The target is an ankyrin repeat protein from Leptospira interrogans.

Target sequence: MQDLLLKAISAEDELQIQELIAKGADPNQMIYVRSLKVPLWFSALPISFSGGVKFKSNALRALLSSGADLNALSNSGESAMETLLYYCKGDTRFEESAKALLDAGIDLNAHKEESSSILRSAVYAKTASVRKVSFLLQAGADVNLADKITGKLL

Starting binder: QSSRVFSPSQIRKLKEQLKAVKERRKKRKRSGRRDREEDELNIRFLKLIIEAMEEINKKKKKQ

The predicted pose of the binder on its target:
Amino acid sequence: MQDLLLKAISAEDELQIQELIAKGADPNQMIYVRSLKVPLWFSALPISFSGGVKFKSNALRALLSSGADLNALSNSGESAMETLLYYCKGDTRFEESAKALLDAGIDLNAHKEESSSILRSAVYAKTASVRKVSFLLQAGADVNLADKITGKLL
Amino acid sequence: QSSRVFSPSQIRKLKEQLKAVKERRKKRKRSGRRDREEDELNIRFLKLIIEAMEEINKKKKKQ
């Protein structure tokens, strides 16, 4: 069932996604996507350094309506938004998929541990850009973590 | 999606923090590698955030 669900996501077959999940396929099952161990539904996201992986927006919609956990974390403790920041090549592709996650209700500040913030993740990413940071700022990302990062100076 | 703008005082505060981290980097030039890497990452972070805020404000001003 895992392989069938992955094929349905790749094809953006919304009905097949819904049917497979109704038959017991788990969209939240941890799988390997390339070298990442992530919830299966992350495969709808454009997570590839090569830039050839398309955002599967119709598949994402079907997954989220069928029990995908928007707040699920990778085995590294990274949210879907953080995974996009680290592994989505291209600013436009990032913006499209990040907007879809925001529209679905993802919290930019969820799962904060010690000093982690979404803006810190955006700057640490290999593909960091002013455009991605600007998108997050416009979406309401909290800038007060900059004070925490430099707070030792005071 | 709102038309967010950042006040001059918000940006000035971040620029002051950037200046402070640059001064700390000078003062602990001979400290451990982890401290130096932390300073470089904080400088990179502050520069990128400031640049993004200024681009947002510049774009809004043109509207």

All structures and changes in binding described here were predicted by computer, and none was measured at the bench.

## Mutant 1: Lys13

Changing Lys13 to Leu, in the binder's first helix, was predicted to leave the complex about as stable as before. The salt bridge to target Asp147 disappeared, along with binder Gln17's hydrogen bond to the same aspartate, so these polar links seemed to contribute little. The starting binder remained the template, the best design so far, on which the next mutant was built.

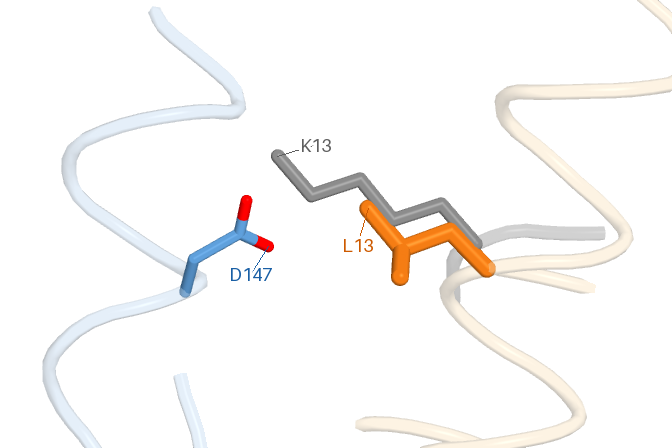
Lys13 to Leu beside target Asp147, with the old side chain in gray, the new one in orange and the target residue in blue. Dashes in these pictures mark polar contacts in a single prediction; the text counts only contacts that most of the models share.

## Mutant 2: Lys13 and Leu41

Pairing Lys13 to His with Leu41 to Met made no appreciable difference to predicted stability, and neither edit was kept. Both links to target Asp147 were lost again. In the binder's second helix, methionine lay against target Tyr124 as leucine had, one hydrophobic side chain standing in for another.

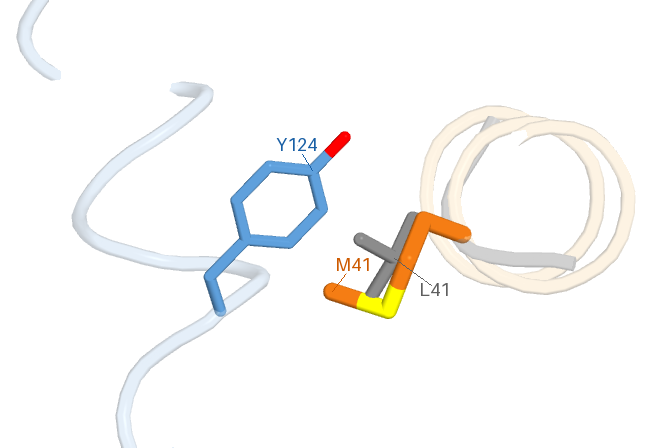
Leu41 to Met, shown with target Tyr124.

## Mutant 3: Ala52

Ala52 to Gly, in the second helix, was predicted neither to stabilize nor to destabilize the complex. Alanine's methyl group had rested on target Val133 and Ser134, whereas glycine only grazed Val130, Ser134 and Leu137. That small loss of packing was apparently tolerable, but the template kept its alanine.

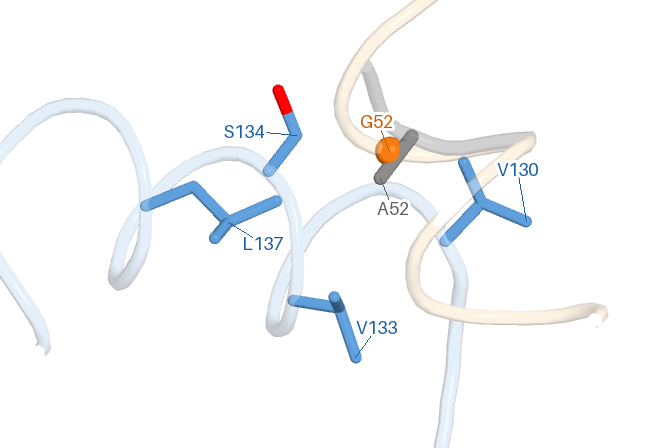
Ala52 to Gly among target Val130, Val133, Ser134 and Leu137.

## Mutant 4: Gln1 and Lys13

With Gln1 to His and Lys13 to Arg, predicted stability held level and the template stood. The binder's first residue gave up a glancing contact with target Gln138. Arginine preserved the positive charge at position 13 yet made no lasting bridge to target Asp147, another hint that this pairing was dispensable.

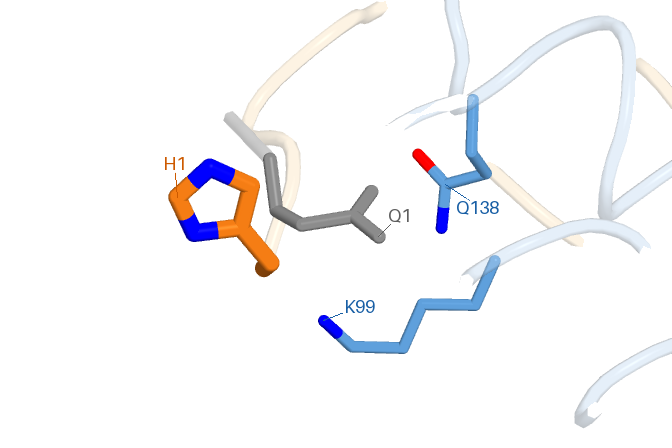
Gln1 to His, with target Lys99 and Gln138.

## Mutant 5: Gln17 and Glu38

Gln17 to Asn together with Glu38 to Gln came out neutral in the prediction and was set aside. The shorter asparagine lost the hydrogen bond to target Asp147, and removing the charge at binder position 38 ended a salt bridge to target Lys152. Neither link looked essential, though new packing between binder Ala20 and target Leu154 may have compensated.

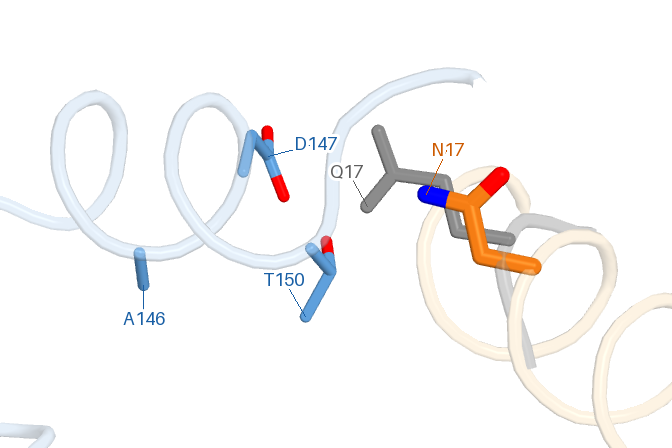
Gln17 to Asn near target Ala146, Asp147 and Thr150.

## Mutant 6: Phe6 and Phe45

Phe6 to Tyr and Phe45 to Asn were together predicted to destabilize the complex, and were dropped. From the second helix, Phe45 had covered target Leu119, Arg120, Val123 and Ala146, while the small, polar asparagine reached only Val123. In the binder's N-terminal loop, Tyr6 gained a hydrogen bond to the backbone of target Leu137, but binder Arg4 lost its bonds to the target backbone. Losing the ring at 45 seemed the likelier cause, although the edits were not tested apart.

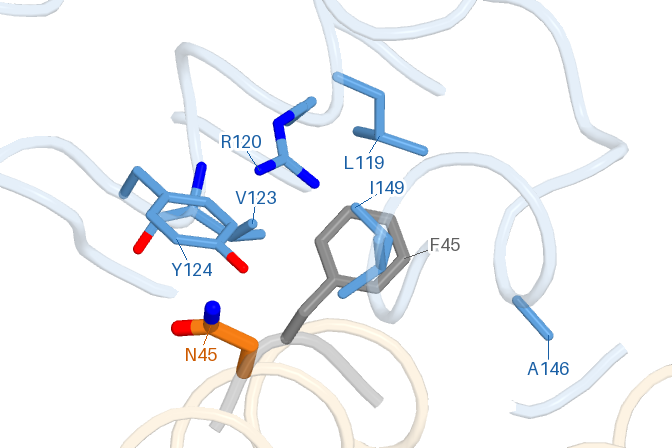
Phe45 to Asn, with target Leu119, Arg120, Val123, Tyr124, Ala146 and Ile149.

## Mutant 7: Arg24 and Leu48

The mutant carrying Arg24 to Tyr and Leu48 to Pro was predicted to destabilize the complex severely, so the template stayed. Binder position 24 merely traded target Leu153 for Leu154. Leu48, however, had nestled among target Val123, Val130 and Val133, and proline retained only Val123. Proline also lacks the amide hydrogen a helix needs, making it the probable, though unproven, culprit.

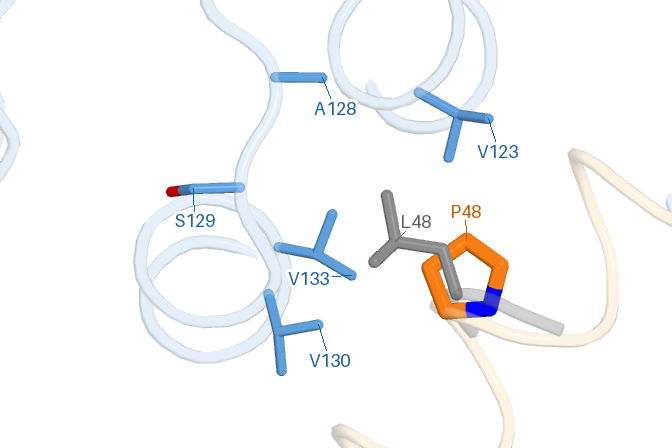
Leu48 to Pro, facing target Val123, Ala128, Ser129, Val130 and Val133.

## Mutant 8: Arg4 and Glu51

No real change in stability was predicted for Arg4 to Leu with Glu51 to Ile, and neither was adopted. Leucine could not reproduce arginine's hydrogen bonds to the backbone of target Leu137 and Ala141. Isoleucine leaned on target Val130 as glutamate had, suggesting that this contact did not depend on charge.

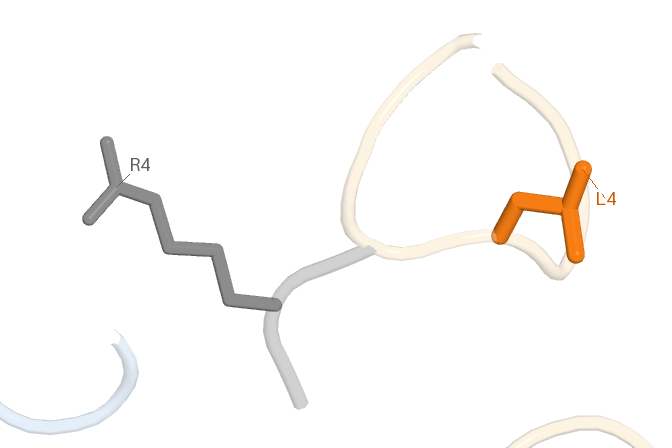
Arg4 to Leu, with the old binder superimposed on the new pose.

## Mutant 9: Gln17 and Leu41

Gln17 to Arg combined with Leu41 to Met was predicted to stabilize the complex, and this mutant became the template. Arg17 only brushed target Leu153, the links from binder positions 13 and 17 to target Asp147 were gone, and Met41 stayed on target Tyr124. These contacts did not explain the gain. Met41 had also appeared in a neutral pair, but neither edit was tried alone, so the credit belonged to the combination.

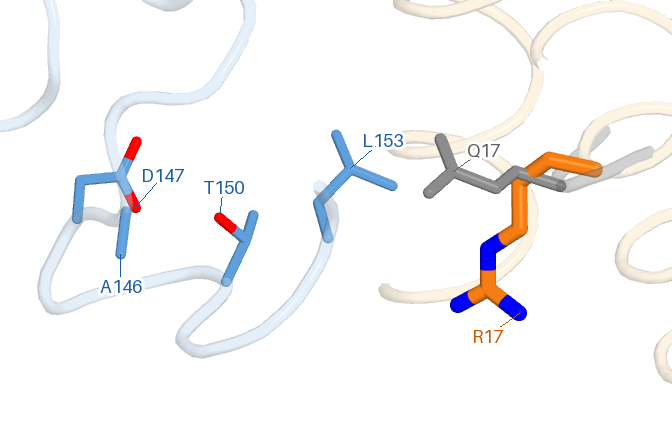
Gln17 to Arg, with target Ala146, Asp147, Thr150 and Leu153.

## Mutant 10: Asn42 and Arg44

On the new template, Asn42 to Leu plus Arg44 to Tyr was predicted to destabilize the complex and was discarded. Leu42 settled against target Leu153, where asparagine had made only faint contacts elsewhere. Tyr44 still touched target Val123 but lacked arginine's hydrogen bonds to the backbone of Val123 and Ala125. Those bonds may have mattered, though either edit could have been responsible.

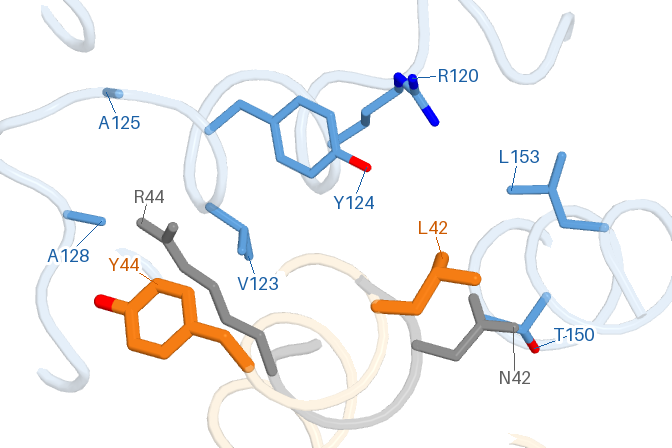
Arg44 to Tyr and Asn42 to Leu, with target residues including Arg120, Val123, Tyr124, Ala125 and Leu153.

## Mutant 11: Leu48

The single edit Leu48 to Met was predicted to stabilize the complex, and it joined Arg17 and Met41 in the template. Methionine kept the contacts with target Val123, Val130 and Val133 and extended to Ala128, while binder Phe45 gained packing against target Tyr124. The longer, unbranched side chain probably fitted this hydrophobic patch more fully while still suiting the helix.

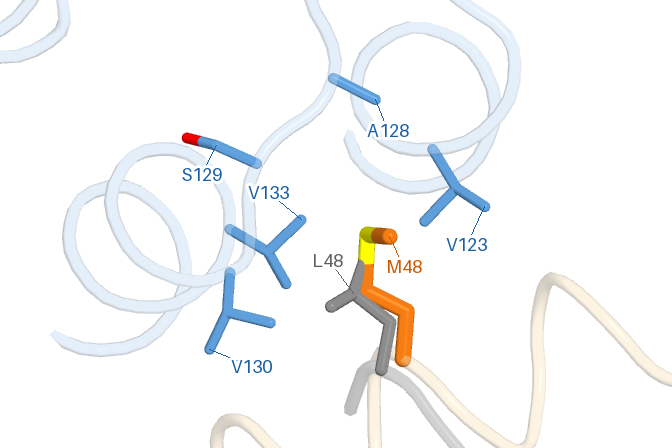
Leu48 to Met among target Val123, Ala128, Ser129, Val130 and Val133.

## Mutant 12: Ile56

Trimming Ile56 to Ala, late in the second helix, left predicted stability much the same, and the template was unchanged. Isoleucine had spanned target Ser134, Leu137 and Gln138, whereas alanine met only Gln138. Binder Arg4 also lost its bonds to the target backbone. New contacts, including binder Ile49 against target Leu137, may have offset the losses.

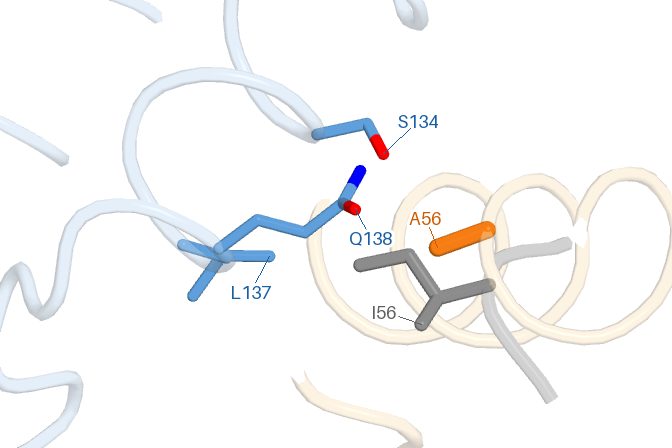
Ile56 to Ala opposite target Ser134, Leu137 and Gln138.

## Mutant 13: Glu38

Glu38 to Leu had no clear effect on the predicted stability of the complex and was not carried forward. In this template the glutamate had no persistent partner, and leucine found one in target Leu153. Extra hydrophobic contact near the target's C-terminus evidently bought little.

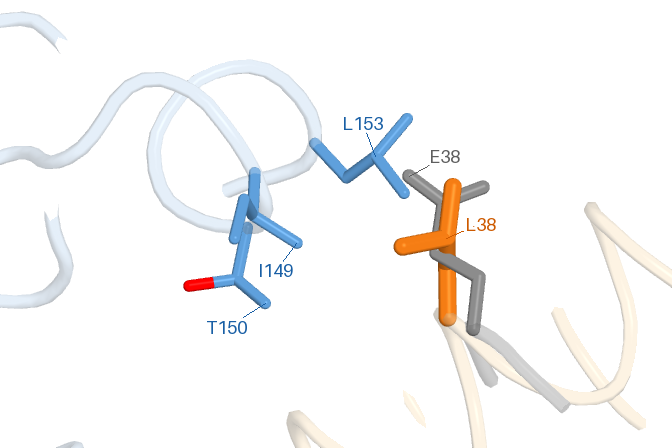
Glu38 to Leu near target Ile149, Thr150 and Leu153.

## Mutant 14: Ser3 and Lys13

The complex was predicted to be about equally stable with Ser3 to Leu and Lys13 to His, so neither was retained. Neither original residue held on to the target in this template. Leu3 only skimmed target Gln138 and His13 found no regular partner, consistent with both lying outside the main interface.

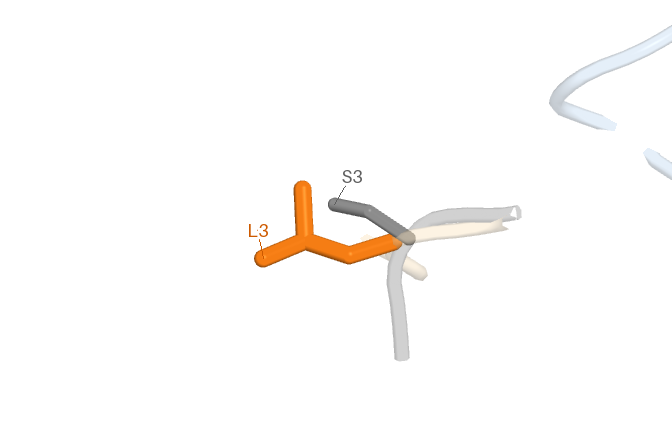
Ser3 to Leu in close-up, with no target residue near enough to be drawn.

## Mutant 15: Arg44

For Arg44 to Leu, the prediction was essentially unchanged stability, and arginine stayed. Leucine gave up the hydrogen bond to the backbone of target Val123 but lay against both Val123 and Tyr124. Nonpolar packing could apparently replace that bond, so lost hydrogen bonding alone was an uncertain explanation for the earlier Leu42 and Tyr44 result.

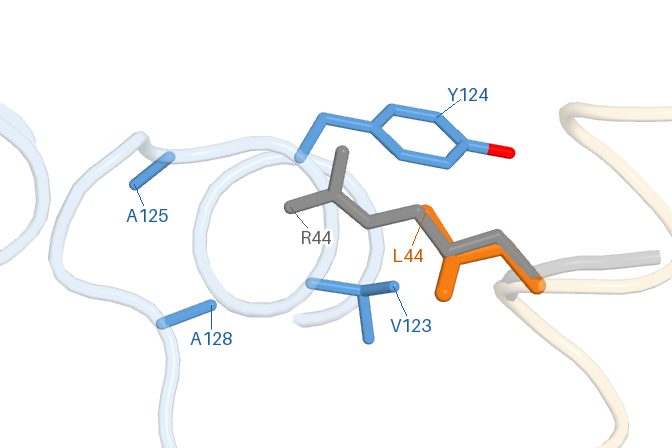
Arg44 to Leu, with target Val123, Tyr124, Ala125 and Ala128.

## Mutant 16: Ile49 and Ala52

Introducing Ile49 to Met alongside Ala52 to Gly was predicted to destabilize the complex, and the pair was rejected. Met49 kept target Leu119 and added Val133, while Gly52 exchanged alanine's packing on target Val133 and Ser134 for a backbone hydrogen bond to Ser134. Glycine alone had been tolerated on the starting binder, which cast some suspicion on the methionine.

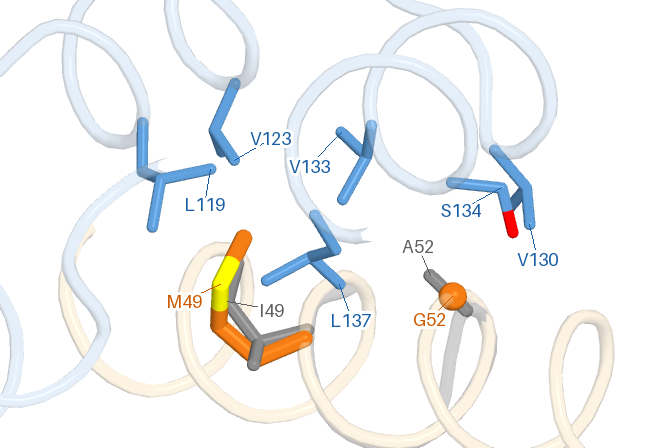
Ile49 to Met and Ala52 to Gly, with target Leu119, Val123, Val130, Val133, Ser134 and Leu137.

## Mutant 17: Ile49

By itself, Ile49 to Met was predicted to destabilize the complex, so isoleucine remained. Both side chains touched target Leu119, but with methionine, binder Phe45 lost its contact with target Tyr124. The stiffer, branched isoleucine may have helped seat that ring, one helical turn away.

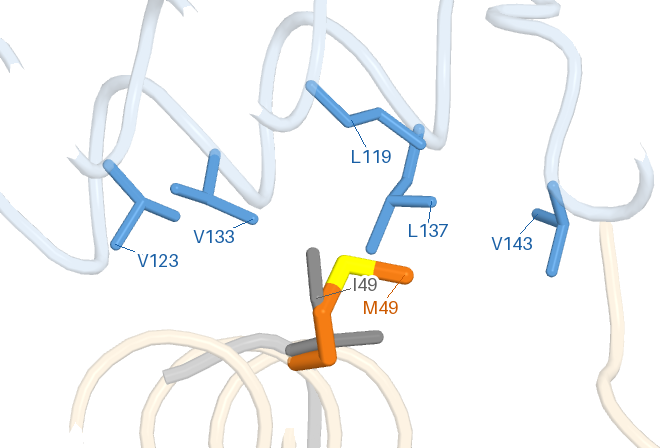
Ile49 to Met beside target Leu119, Val123, Val133, Leu137 and Val143.

## Mutant 18: Ile56

Shortening Ile56 to Val was predicted to make little difference to stability, and the template stood. Valine held target Ser134 and Gln138 but no longer reached Leu137, and binder Arg4 again let go of the target backbone. As with alanine, the full bulk of isoleucine seemed unnecessary.

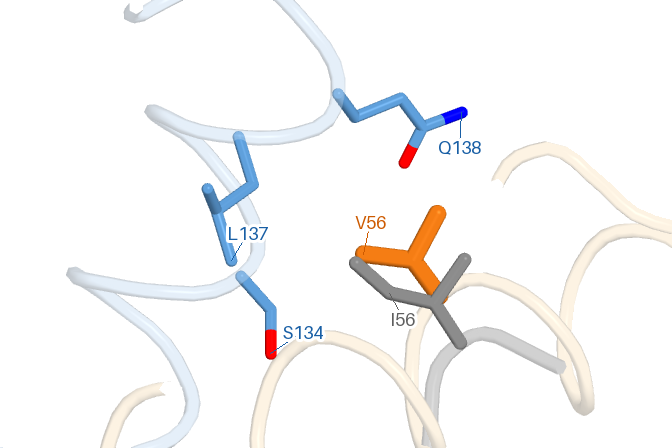
Ile56 to Val, with target Ser134, Leu137 and Gln138.

## The final design

The best design was mutant 11, carrying Gln17 to Arg, Leu41 to Met and Leu48 to Met. Together these edits were predicted to stabilize the complex greatly relative to the start, and the interface was modelled with confidence.

Final binder: QSSRVFSPSQIRKLKERLKAVKERRKKRKRSGRRDREEDEMNIRFLKMIIEAMEEINKKKKKQ

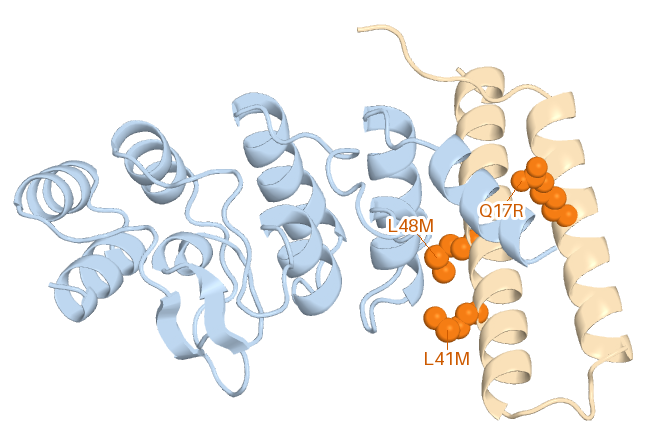
The whole final complex, with the target in pale blue, the binder in pale orange and the side chains that differ from the start as orange spheres.

## What this target wants

The predictions favored a binder helix laid across the hydrophobic surface formed by target Leu119, Val123, Tyr124, Val130, Val133 and Leu137. At its center they preferred an aromatic Phe45, a flexible Met48 and a branched Ile49. Methionine helped at 48 and hurt at 49, so shape appeared to matter as well as hydrophobicity. Binder Met41, against target Tyr124, was favored in combination with Arg17.

The surrounding binder positions were more forgiving: 44 accepted arginine or leucine, 52 alanine or glycine, and 56 isoleucine, valine or alanine. Salt bridges to target Asp147 and Lys152, and the hydrogen bonds from binder Arg4, appeared optional. The predictions argued against methionine at 49 and, on the evidence of paired edits only, against a small polar residue at 45, Leu42 with Tyr44, and above all proline at 48.